# Nanobody substitutions at an RNA helicase interface

The target is an RNA helicase from Gammaproteobacteria.

Target sequence: MDPRLARMVLEAQKHGCVREAMIITSALSIQDPRERPMDKQQASDEKHRRFHDKESDFLAFVNLWNYLGEQQKALSSNQFRRQCRVDFLNYLRVREWQDIYTQLRQVVKELGIPVNSEPAEYREIHIALLTGLLSHIGMKDAEKQEYTGARNARFSIFPRLRVVQETTQVDHGC

Starting nanobody sequence: DVQLQASGGGSVQAGGSLRLSCVASQNIEIIYNLGWYRQVPGSQRERVALIQGSKTYYAGSVEGRFTISRDNAKNSIYLQMNNLKPEDSAVYYCRAHYGEFYWGQGTQVTVSS

The two are predicted to dock like this:
């Protein structure tokens, strides 16, 4: 197992946020599923505001993940794909995110690490991520509001020394 | 910004009930995370109940006695508190997460033995 992942999971366990940590770590492995088309920026921003957190894209990913899980549970496969379009979300990237999470959850289960069943508080999530991710994944671009995802996309999401997913710059924040 | 106005606190004898209300200045239907917190002087604010989408969560100390709910038509969040105990005495705050965290002004609940 990747030592950086192991440390992150163990730190998240101390703070009762293993579930949230898996969601966020999986998000760091894919291109941001939130789309912001040039001709529909206001509409997409309005849809994504439901998940937005002013200071942390990590919490925005947790909110988005929980929303998608509920939609997928309530909707047929075709309805869920259509809902992603309505919400300005890239369906294939959402599926990739879910696949990576499933793989990570299986690893965590095989290691016997318990996964929290209740939502962790924001503070605990950020403490765990700062301790486990910032020192090993390169959170150095937090002050630039940038992070690295796919090579051809770059966005700023945090204006200062805030927690960001890795050094990616994909998300086009508010 | 979201403005939250909490109400419904008061004094009640142990075993009694109260219903807290929190009215929001904008449509809460689009707000995914809503909750009630409480604070006794000298302690940190603690989560009592949370609505996260269609799911609800409760602190162990209030589970089975408290019920959080929302009424999107009235832009309101409620906390029904039954079988109240003296240790439930606190200032209760509603919270919404919409871009950032917004708090109501608080409403005092006092439970006498």
């Amino acid at each position: 197992m990747d030592p950086r992942l192991a440390r992150m999971v163990l730190e998240a366990q101390k703070h009762g946020c293993v579930r949230e940590a898996m969601i966020i770590t999986s998000a760091l492995s894919i291109q941001d599923p939130r789309e912001r088309p040039m001709d529909k920026q206001q509409a997409s921003d309005e849809k994504h505001r439901r998940f937005h957190d002013k200071e942390s894209d990590f919490l925005a990913f947790v909110n988005l993940w929980n929303y998608l899980g509920e939609q997928q549970k309530a909707l047929s496969s075709n309805q869920f794909r259509r809902q992603c379009r309505v919400d300005f979300l890239n369906y294939l990237r959402v599926r990739e995110w879910q696949d990576i999470y499933t793989q990570l959850r299986q690893v965590v289960k095989e290691l016997g690490i318990p996964v929290n069943s209740e939502p962790a508080e924001y503070r605990e999530i950020h403490i765990a991520l700062l301790t486990g991710l910032l020192s090993h994944i390169g959170m150095k671009d937090a002050e630039k509001q940038e992070y690295t995802g796919a090579r051809n996309a770059r966005f700023s999401i945090f204006p200062r020394l805030r927690v960001v997913q890795e050094t990616t710059q994909v998300d086009h924040g508010c | 910004d979201v403005q939250l106005q909490a109400s419904g606190g008061g004094s009640v004898q142990a075993g009694g009930s109260l219903r807290l209300s929190c009215v929001a200045s904008q449509n809460i239907e689009i707000i995914y995370n809503l909750g009630w917190y409480r604070q006794v002087p000298g302690s940190q604010r603690e989560r009592v109940a949370l609505i996260q989408g269609s799911k609800t969560y409760y602190a162990g100390s209030v589970e089975g006695r408290f019920t959080i709910s929302r009424d999107n038509a009235k832009n309101s969040i409620y906390l029904q508190m039954n079988n109240l105990k003296p240790e439930d005495s606190a200032v209760y705050y509603c919270r919404a997460h919409y871009g950032e965290f917004y708090w109501g002004q608080g409403t005092q609940v006092t439970v006498s033995s």

Nothing here rests on a binding measurement: every structure and every outcome is a computed prediction.

## CDR1 and CDR2 beside the target's helices

We begin with S54K in the binder's CDR2, numbering straight along the chain, and it ranks about level with the start. Ser54 hydrogen-bonds to the target's Glu70 through both backbone and side chain. Lysine keeps the backbone bond and rests against the glutamate, but forms no salt bridge despite the opposite charges. The exchange appears to be an even one, and the starting sequence remains our working design.

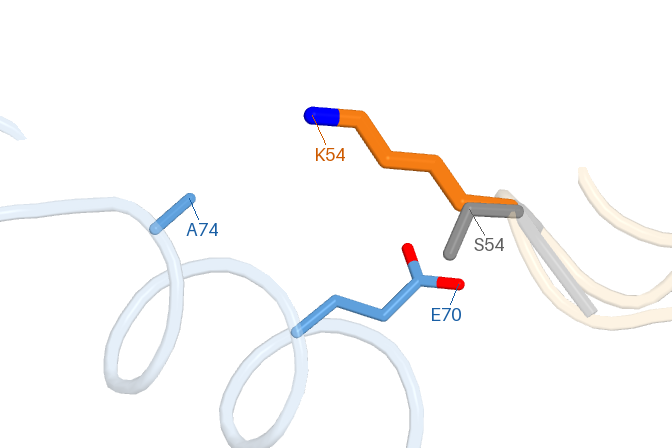
S54K is shown near target Glu70 and Ala74, with the old side chain in gray, the new one in orange and the target's residues in blue. Here and below, any dashes link polar atoms that lie close in one sampled model; only those that persist from model to model count as bonds in the text.

Next comes I30N/I31F in CDR1, which is predicted to improve binding. Ile30 only grazes the target's Arg50, whereas Asn30 settles against it, perhaps because a polar amide is a better neighbor for that charged side chain. Position 31 has no lasting contact as either isoleucine or phenylalanine. Because the substitutions arrive together, we cannot credit either alone, and both enter the working design.

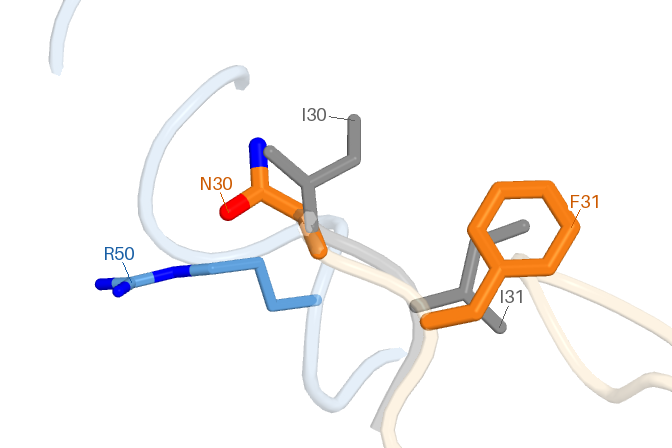
The binder's I30N/I31F substitutions are shown with target Arg50.

Back in CDR2, K55E leaves the ranking essentially unchanged. Lys55 sits near the target's Lys73, so reversing its charge removes a possible repulsion. Glu55 finds no stable partner, however, and two hydrogen bonds disappear, from binder Asn33 to target Asn63 and from binder Gln52 to target Asn66. These effects may cancel, and we keep Lys55.

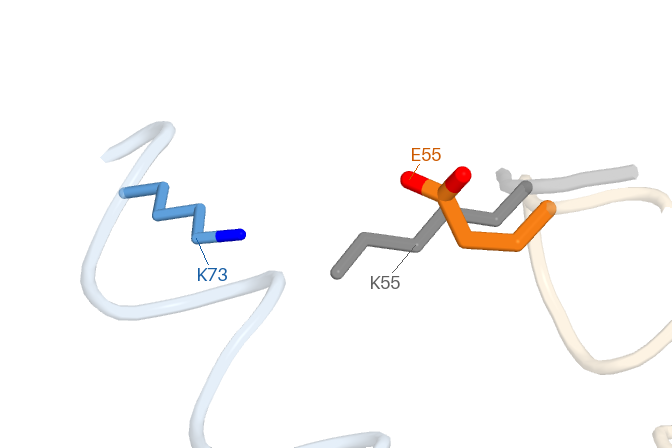
K55E is shown with target Lys73.

## CDR3 and CDR2 against the target's loops

F101R, in CDR3, brings neither a predicted gain nor a loss. Phe101 lies against the target's Leu59 and Tyr122. Arginine retains the Tyr122 contact and trades Leu59 for salt bridges to target Asp53 and Glu55. Nearby CDR3 residues gain contacts, while binder Tyr32 loses its bond to target Glu70 and binder His97 leaves Leu59. Exposed charges must shed water to pair up, which may be why the new bridges add no net benefit. Phe101 stays.

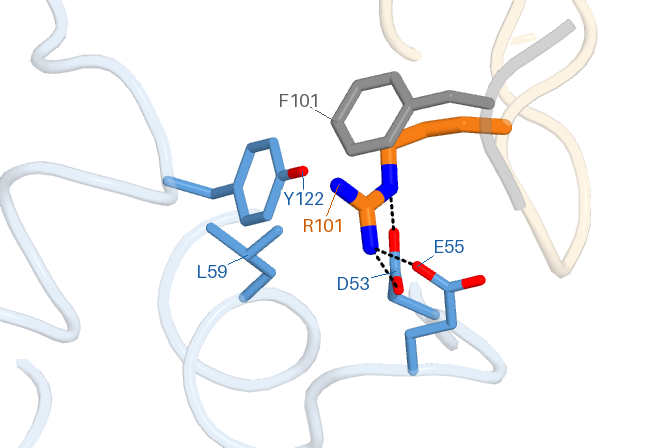
F101R is shown among target Asp53, Glu55, Leu59 and Tyr122.

The CDR2 pair Q52R/Y57I ranks far worse. Gln52 hydrogen-bonds to target Asn66 and touches Pro119, while binder Tyr57 covers Glu118 and Pro119 on the same target loop. Arg52 gives up that hydrogen bond and reaches target Glu70 for a salt bridge, but also approaches the like-charged target Arg19. Ile57 touches only Pro119, and binder Leu50 loses its hold on that proline. Repulsion, poorer packing or both could be responsible, and neither substitution is kept.

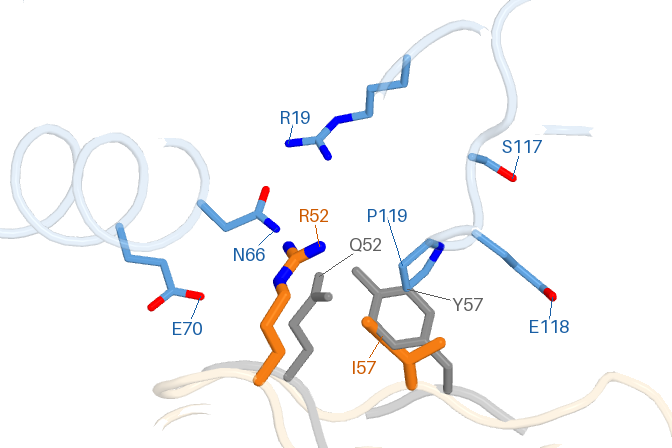
Q52R/Y57I is shown with target Arg19, Asn66, Glu70, Ser117, Glu118 and Pro119.

E100L, in CDR3, is predicted to impair binding. Glu100 both lies along the target's Lys54 and forms a salt bridge with it. Leucine preserves the packing but has no charge to offer, and binder Tyr32 also loses a bond to the backbone of target Asn66. The likely lesson is that nonpolar contact alone serves this lysine less well, so Glu100 remains.

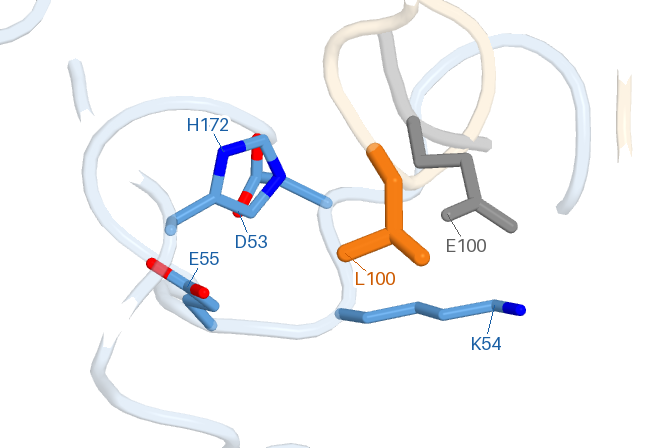
E100L is shown with target Asp53, Lys54, Glu55 and His172.

With Q52M/Y58N in CDR2, the design ranks about where it did. Methionine still touches target Pro119, but lacks the amide that bonded to target Asn66, and the bond from binder Asn33 to target Asn63 goes too. Position 58 merely brushes target Glu118, whether tyrosine or asparagine. The pair is not carried forward.

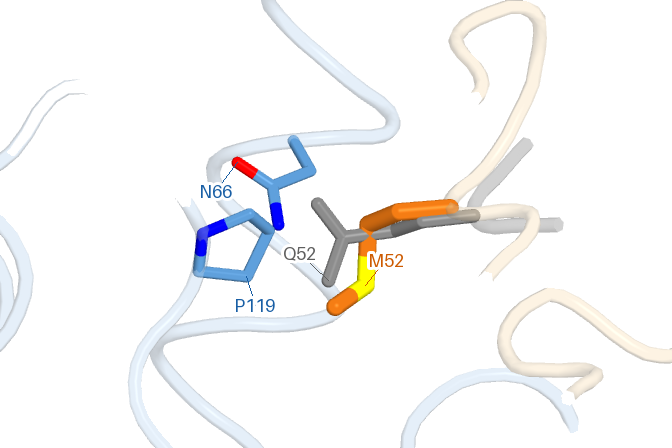
The Q52M substitution of this pair is shown with target Asn66 and Pro119.

Q52M by itself is also level with the working design by the score. Again the contact with target Pro119 survives and the same hydrogen bonds vanish. So Y58N was probably not masking a loss, and the bonds to target Asn63 and Asn66 seem to contribute little, or no more than methionine's packing can replace. We keep Gln52.

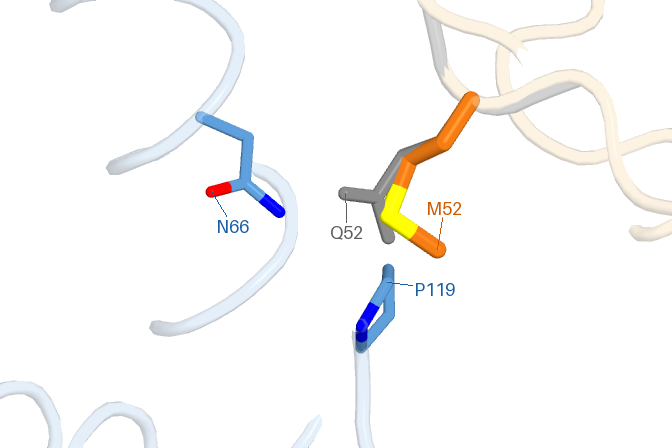
Q52M alone is shown with target Asn66 and Pro119.

In CDR3, G99N/E100W is inferior by the score. Asn99 preserves glycine's backbone-to-backbone bond with target Lys54 and adds a hydrogen bond to target His52. Trp100 spreads over target Lys54 and Glu55, but the salt bridge is gone. That echoes E100L and suggests the missing charge matters, although replacing a flexible glycine could carry its own cost. Both substitutions are set aside.

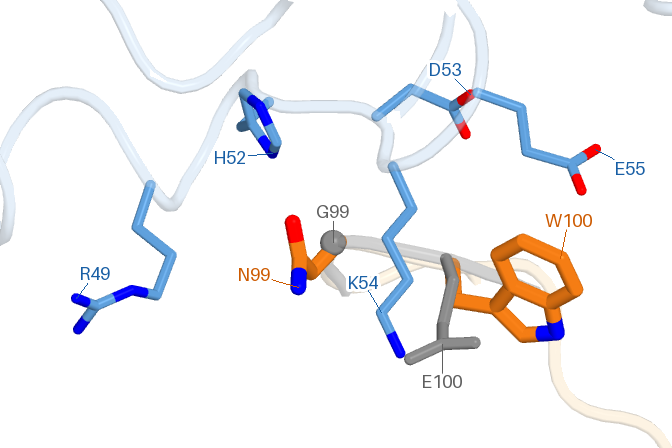
G99N/E100W is shown with target Arg49, His52, Asp53, Lys54 and Glu55.

Next door, Y98P gives a large predicted loss. Tyr98 rests against the target's Arg49, a pairing well suited to an aromatic ring, while proline only skims target Arg49, Arg50 and His52. The effects travel: binder Tyr37 and Arg95 both lose their grip on target Glu121, and new hydrogen bonds from binder Gln44 and His97 do not make up for it. Proline's constrained backbone may reshape CDR3, on top of removing the aromatic contact. Tyr98 stays.

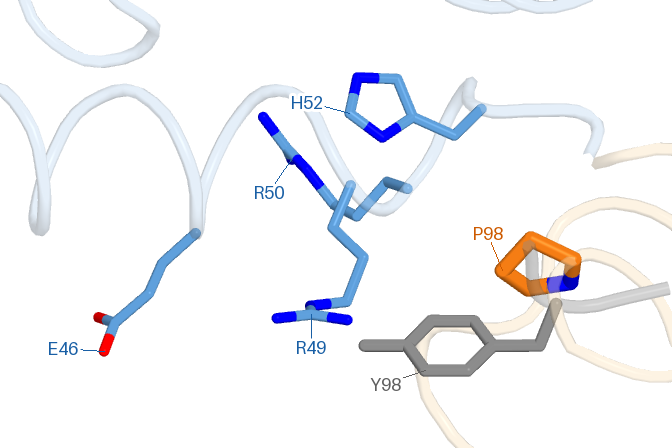
Y98P is shown with target Glu46, Arg49, Arg50 and His52.

## CDR1 and the helix around target Tyr67

Y32S, in CDR1, ranks better. Tyr32 lies against target Asn66 and Tyr67, hydrogen-bonds to their backbone and also bonds to target Glu70. Serine holds no persistent contact at all. The hydrogen bonds from binder Asn33 and Gln52 disappear as well, and binder His97 shifts from target Leu59 to Tyr122. The contacts do not explain this gain, which reminds us that a residue with many interactions is not necessarily a helpful one. Ser32 joins the working design.

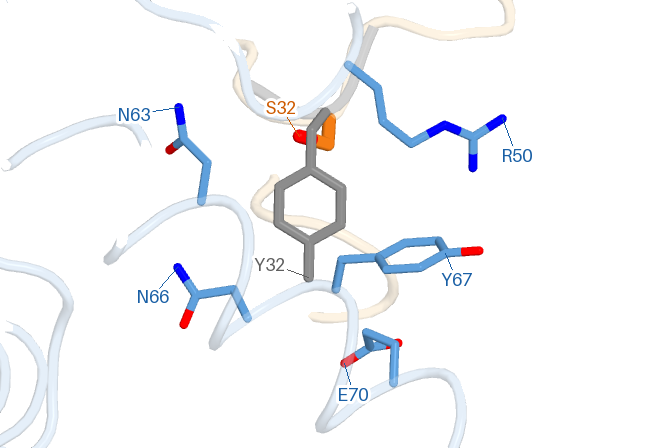
Y32S is shown with target Arg50, Asn63, Asn66, Tyr67 and Glu70.

## CDR2 and the loop around target Pro119

Y57L/Y98S, spanning CDR2 and CDR3, is far inferior by the score. Beforehand, Tyr57 covers target Glu118 and Pro119, and Tyr98 meets target Arg49. With both rings removed, the nanobody cannot be placed reliably on the target, so we have no new contacts to read and cannot divide the loss between the substitutions. The working design keeps both tyrosines.

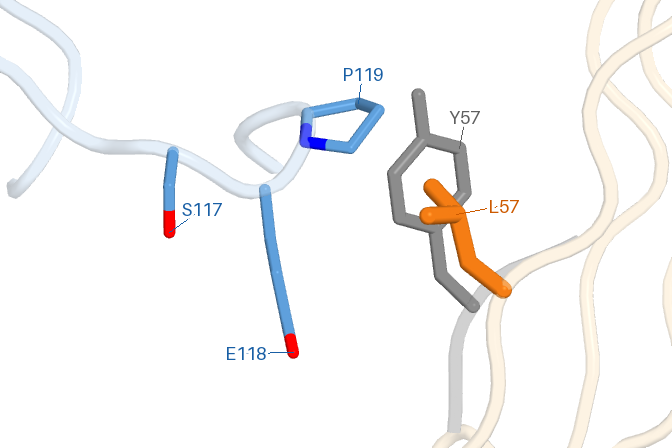
The Y57L substitution of this pair is shown with target Ser117, Glu118 and Pro119.

The single substitution Y57T ranks worse. Threonine still touches target Glu118 and Pro119, and binder Lys55 even gains a hydrogen bond to the backbone of target Ser117. Having the same neighbors need not mean fitting them equally well: a small branched side chain probably cannot match the broad face that tyrosine offers a proline. This trial is not carried forward.

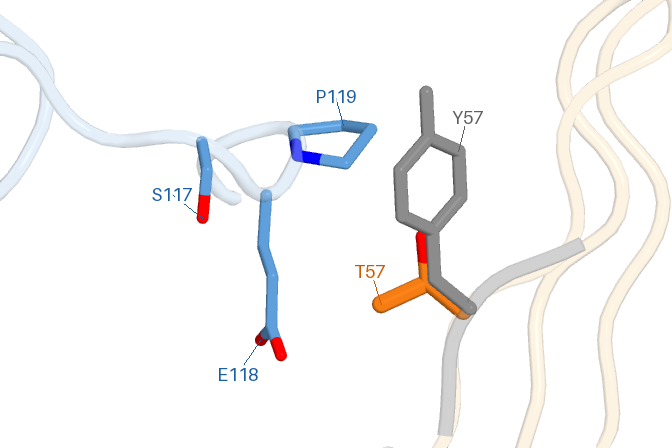
Y57T is shown beside target Ser117, Glu118 and Pro119.

At the same position, Y57K is predicted to impair binding severely. We might imagine lysine pairing with target Glu118, but no trustworthy arrangement of the complex emerges. Taken with threonine, and more loosely with the paired trials containing isoleucine and leucine, this suggests that the site values tyrosine's ring over a complementary charge or aliphatic bulk. Tyr57 remains.

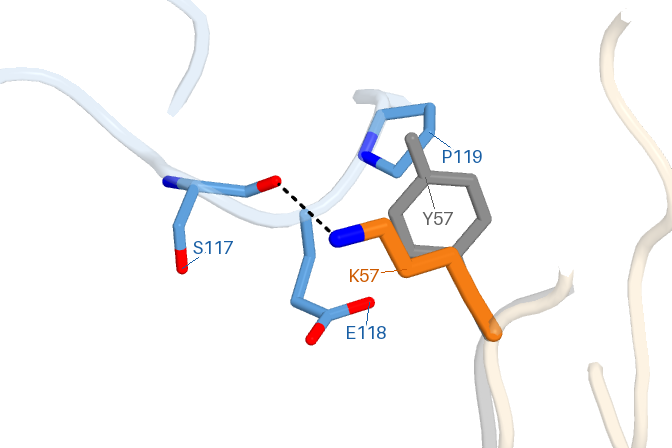
Y57K is shown beside target Ser117, Glu118 and Pro119.

## CDR1 and the neighboring helices

S32D, in CDR1, is superior by the score. Where serine has no regular partner, aspartate lies against the target's Arg50 and forms a salt bridge with it, next to the contact made by binder Asn30. This substitution stands alone, so the gain belongs to it, and the charge pairing is the likely reason. Across tyrosine, serine and aspartate, the position seems to prefer a short side chain, and especially an acidic one. Asp32 is carried forward.

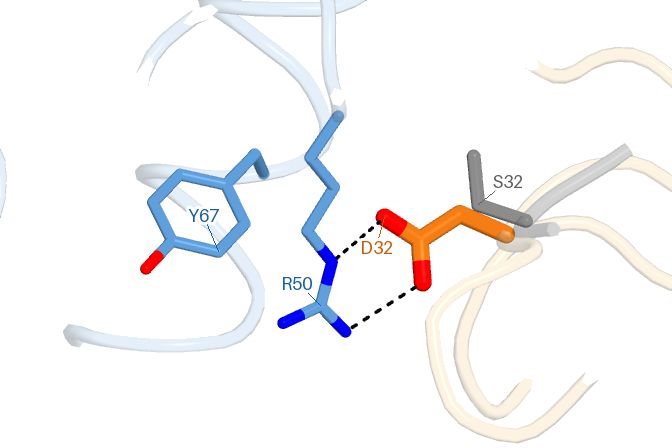
S32D is shown with target Arg50 and Tyr67.

## The whole interface

The best design overall carries I30N/I31F/Y32D, all in CDR1. It ranks far better than the starting nanobody, and its interface is predicted with confidence.

Final nanobody sequence: DVQLQASGGGSVQAGGSLRLSCVASQNIENFDNLGWYRQVPGSQRERVALIQGSKTYYAGSVEGRFTISRDNAKNSIYLQMNNLKPEDSAVYYCRAHYGEFYWGQGTQVTVSS

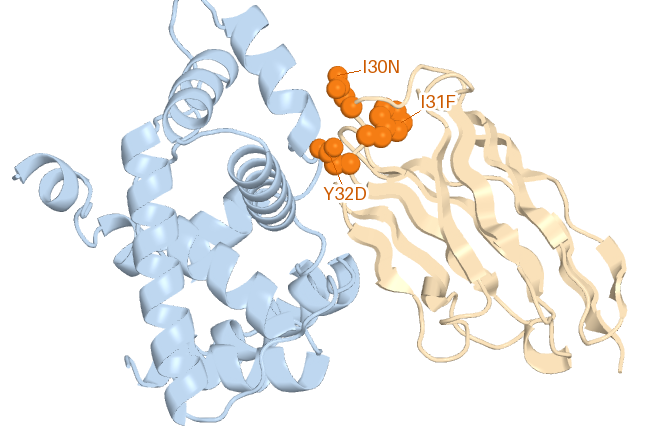
The whole final complex is shown with the target in pale blue, the binder in pale orange and the side chains that differ from the start as orange spheres.

So what does this target want from a binder? At target Arg50, the predictions favor a short acidic side chain from binder position 32. They also favor Asn30 and Phe31, which were tried only together.

They favor tyrosine at binder position 57, over target Glu118 and Pro119, and at 98, against target Arg49 and Arg50, though the evidence at 98 comes only from proline and a paired trial. At binder position 100, glutamate is preferred beside target Lys54, even though the final model shows packing there without the earlier salt bridge.

Around these, binder Tyr37, Arg47 and Arg95 engage target Glu121, binder Leu50 meets target Pro119, and binder His97 and Gly99 hydrogen-bond to the target loop at Asp53 and Lys54. None was substituted alone, so their importance is inferred from the modelled structure. Binder positions 54, 55, 58 and 101 tolerate the substitutions tried without gaining from them, and position 52 accepts methionine.

The predictions argue against removing the ring at 57, putting proline at 98 or trading the acid at 100 for a hydrophobic side chain, and they suggest caution with arginine at 52. They favor keeping the aromatic packing intact and giving the target's Arg50 an acidic partner.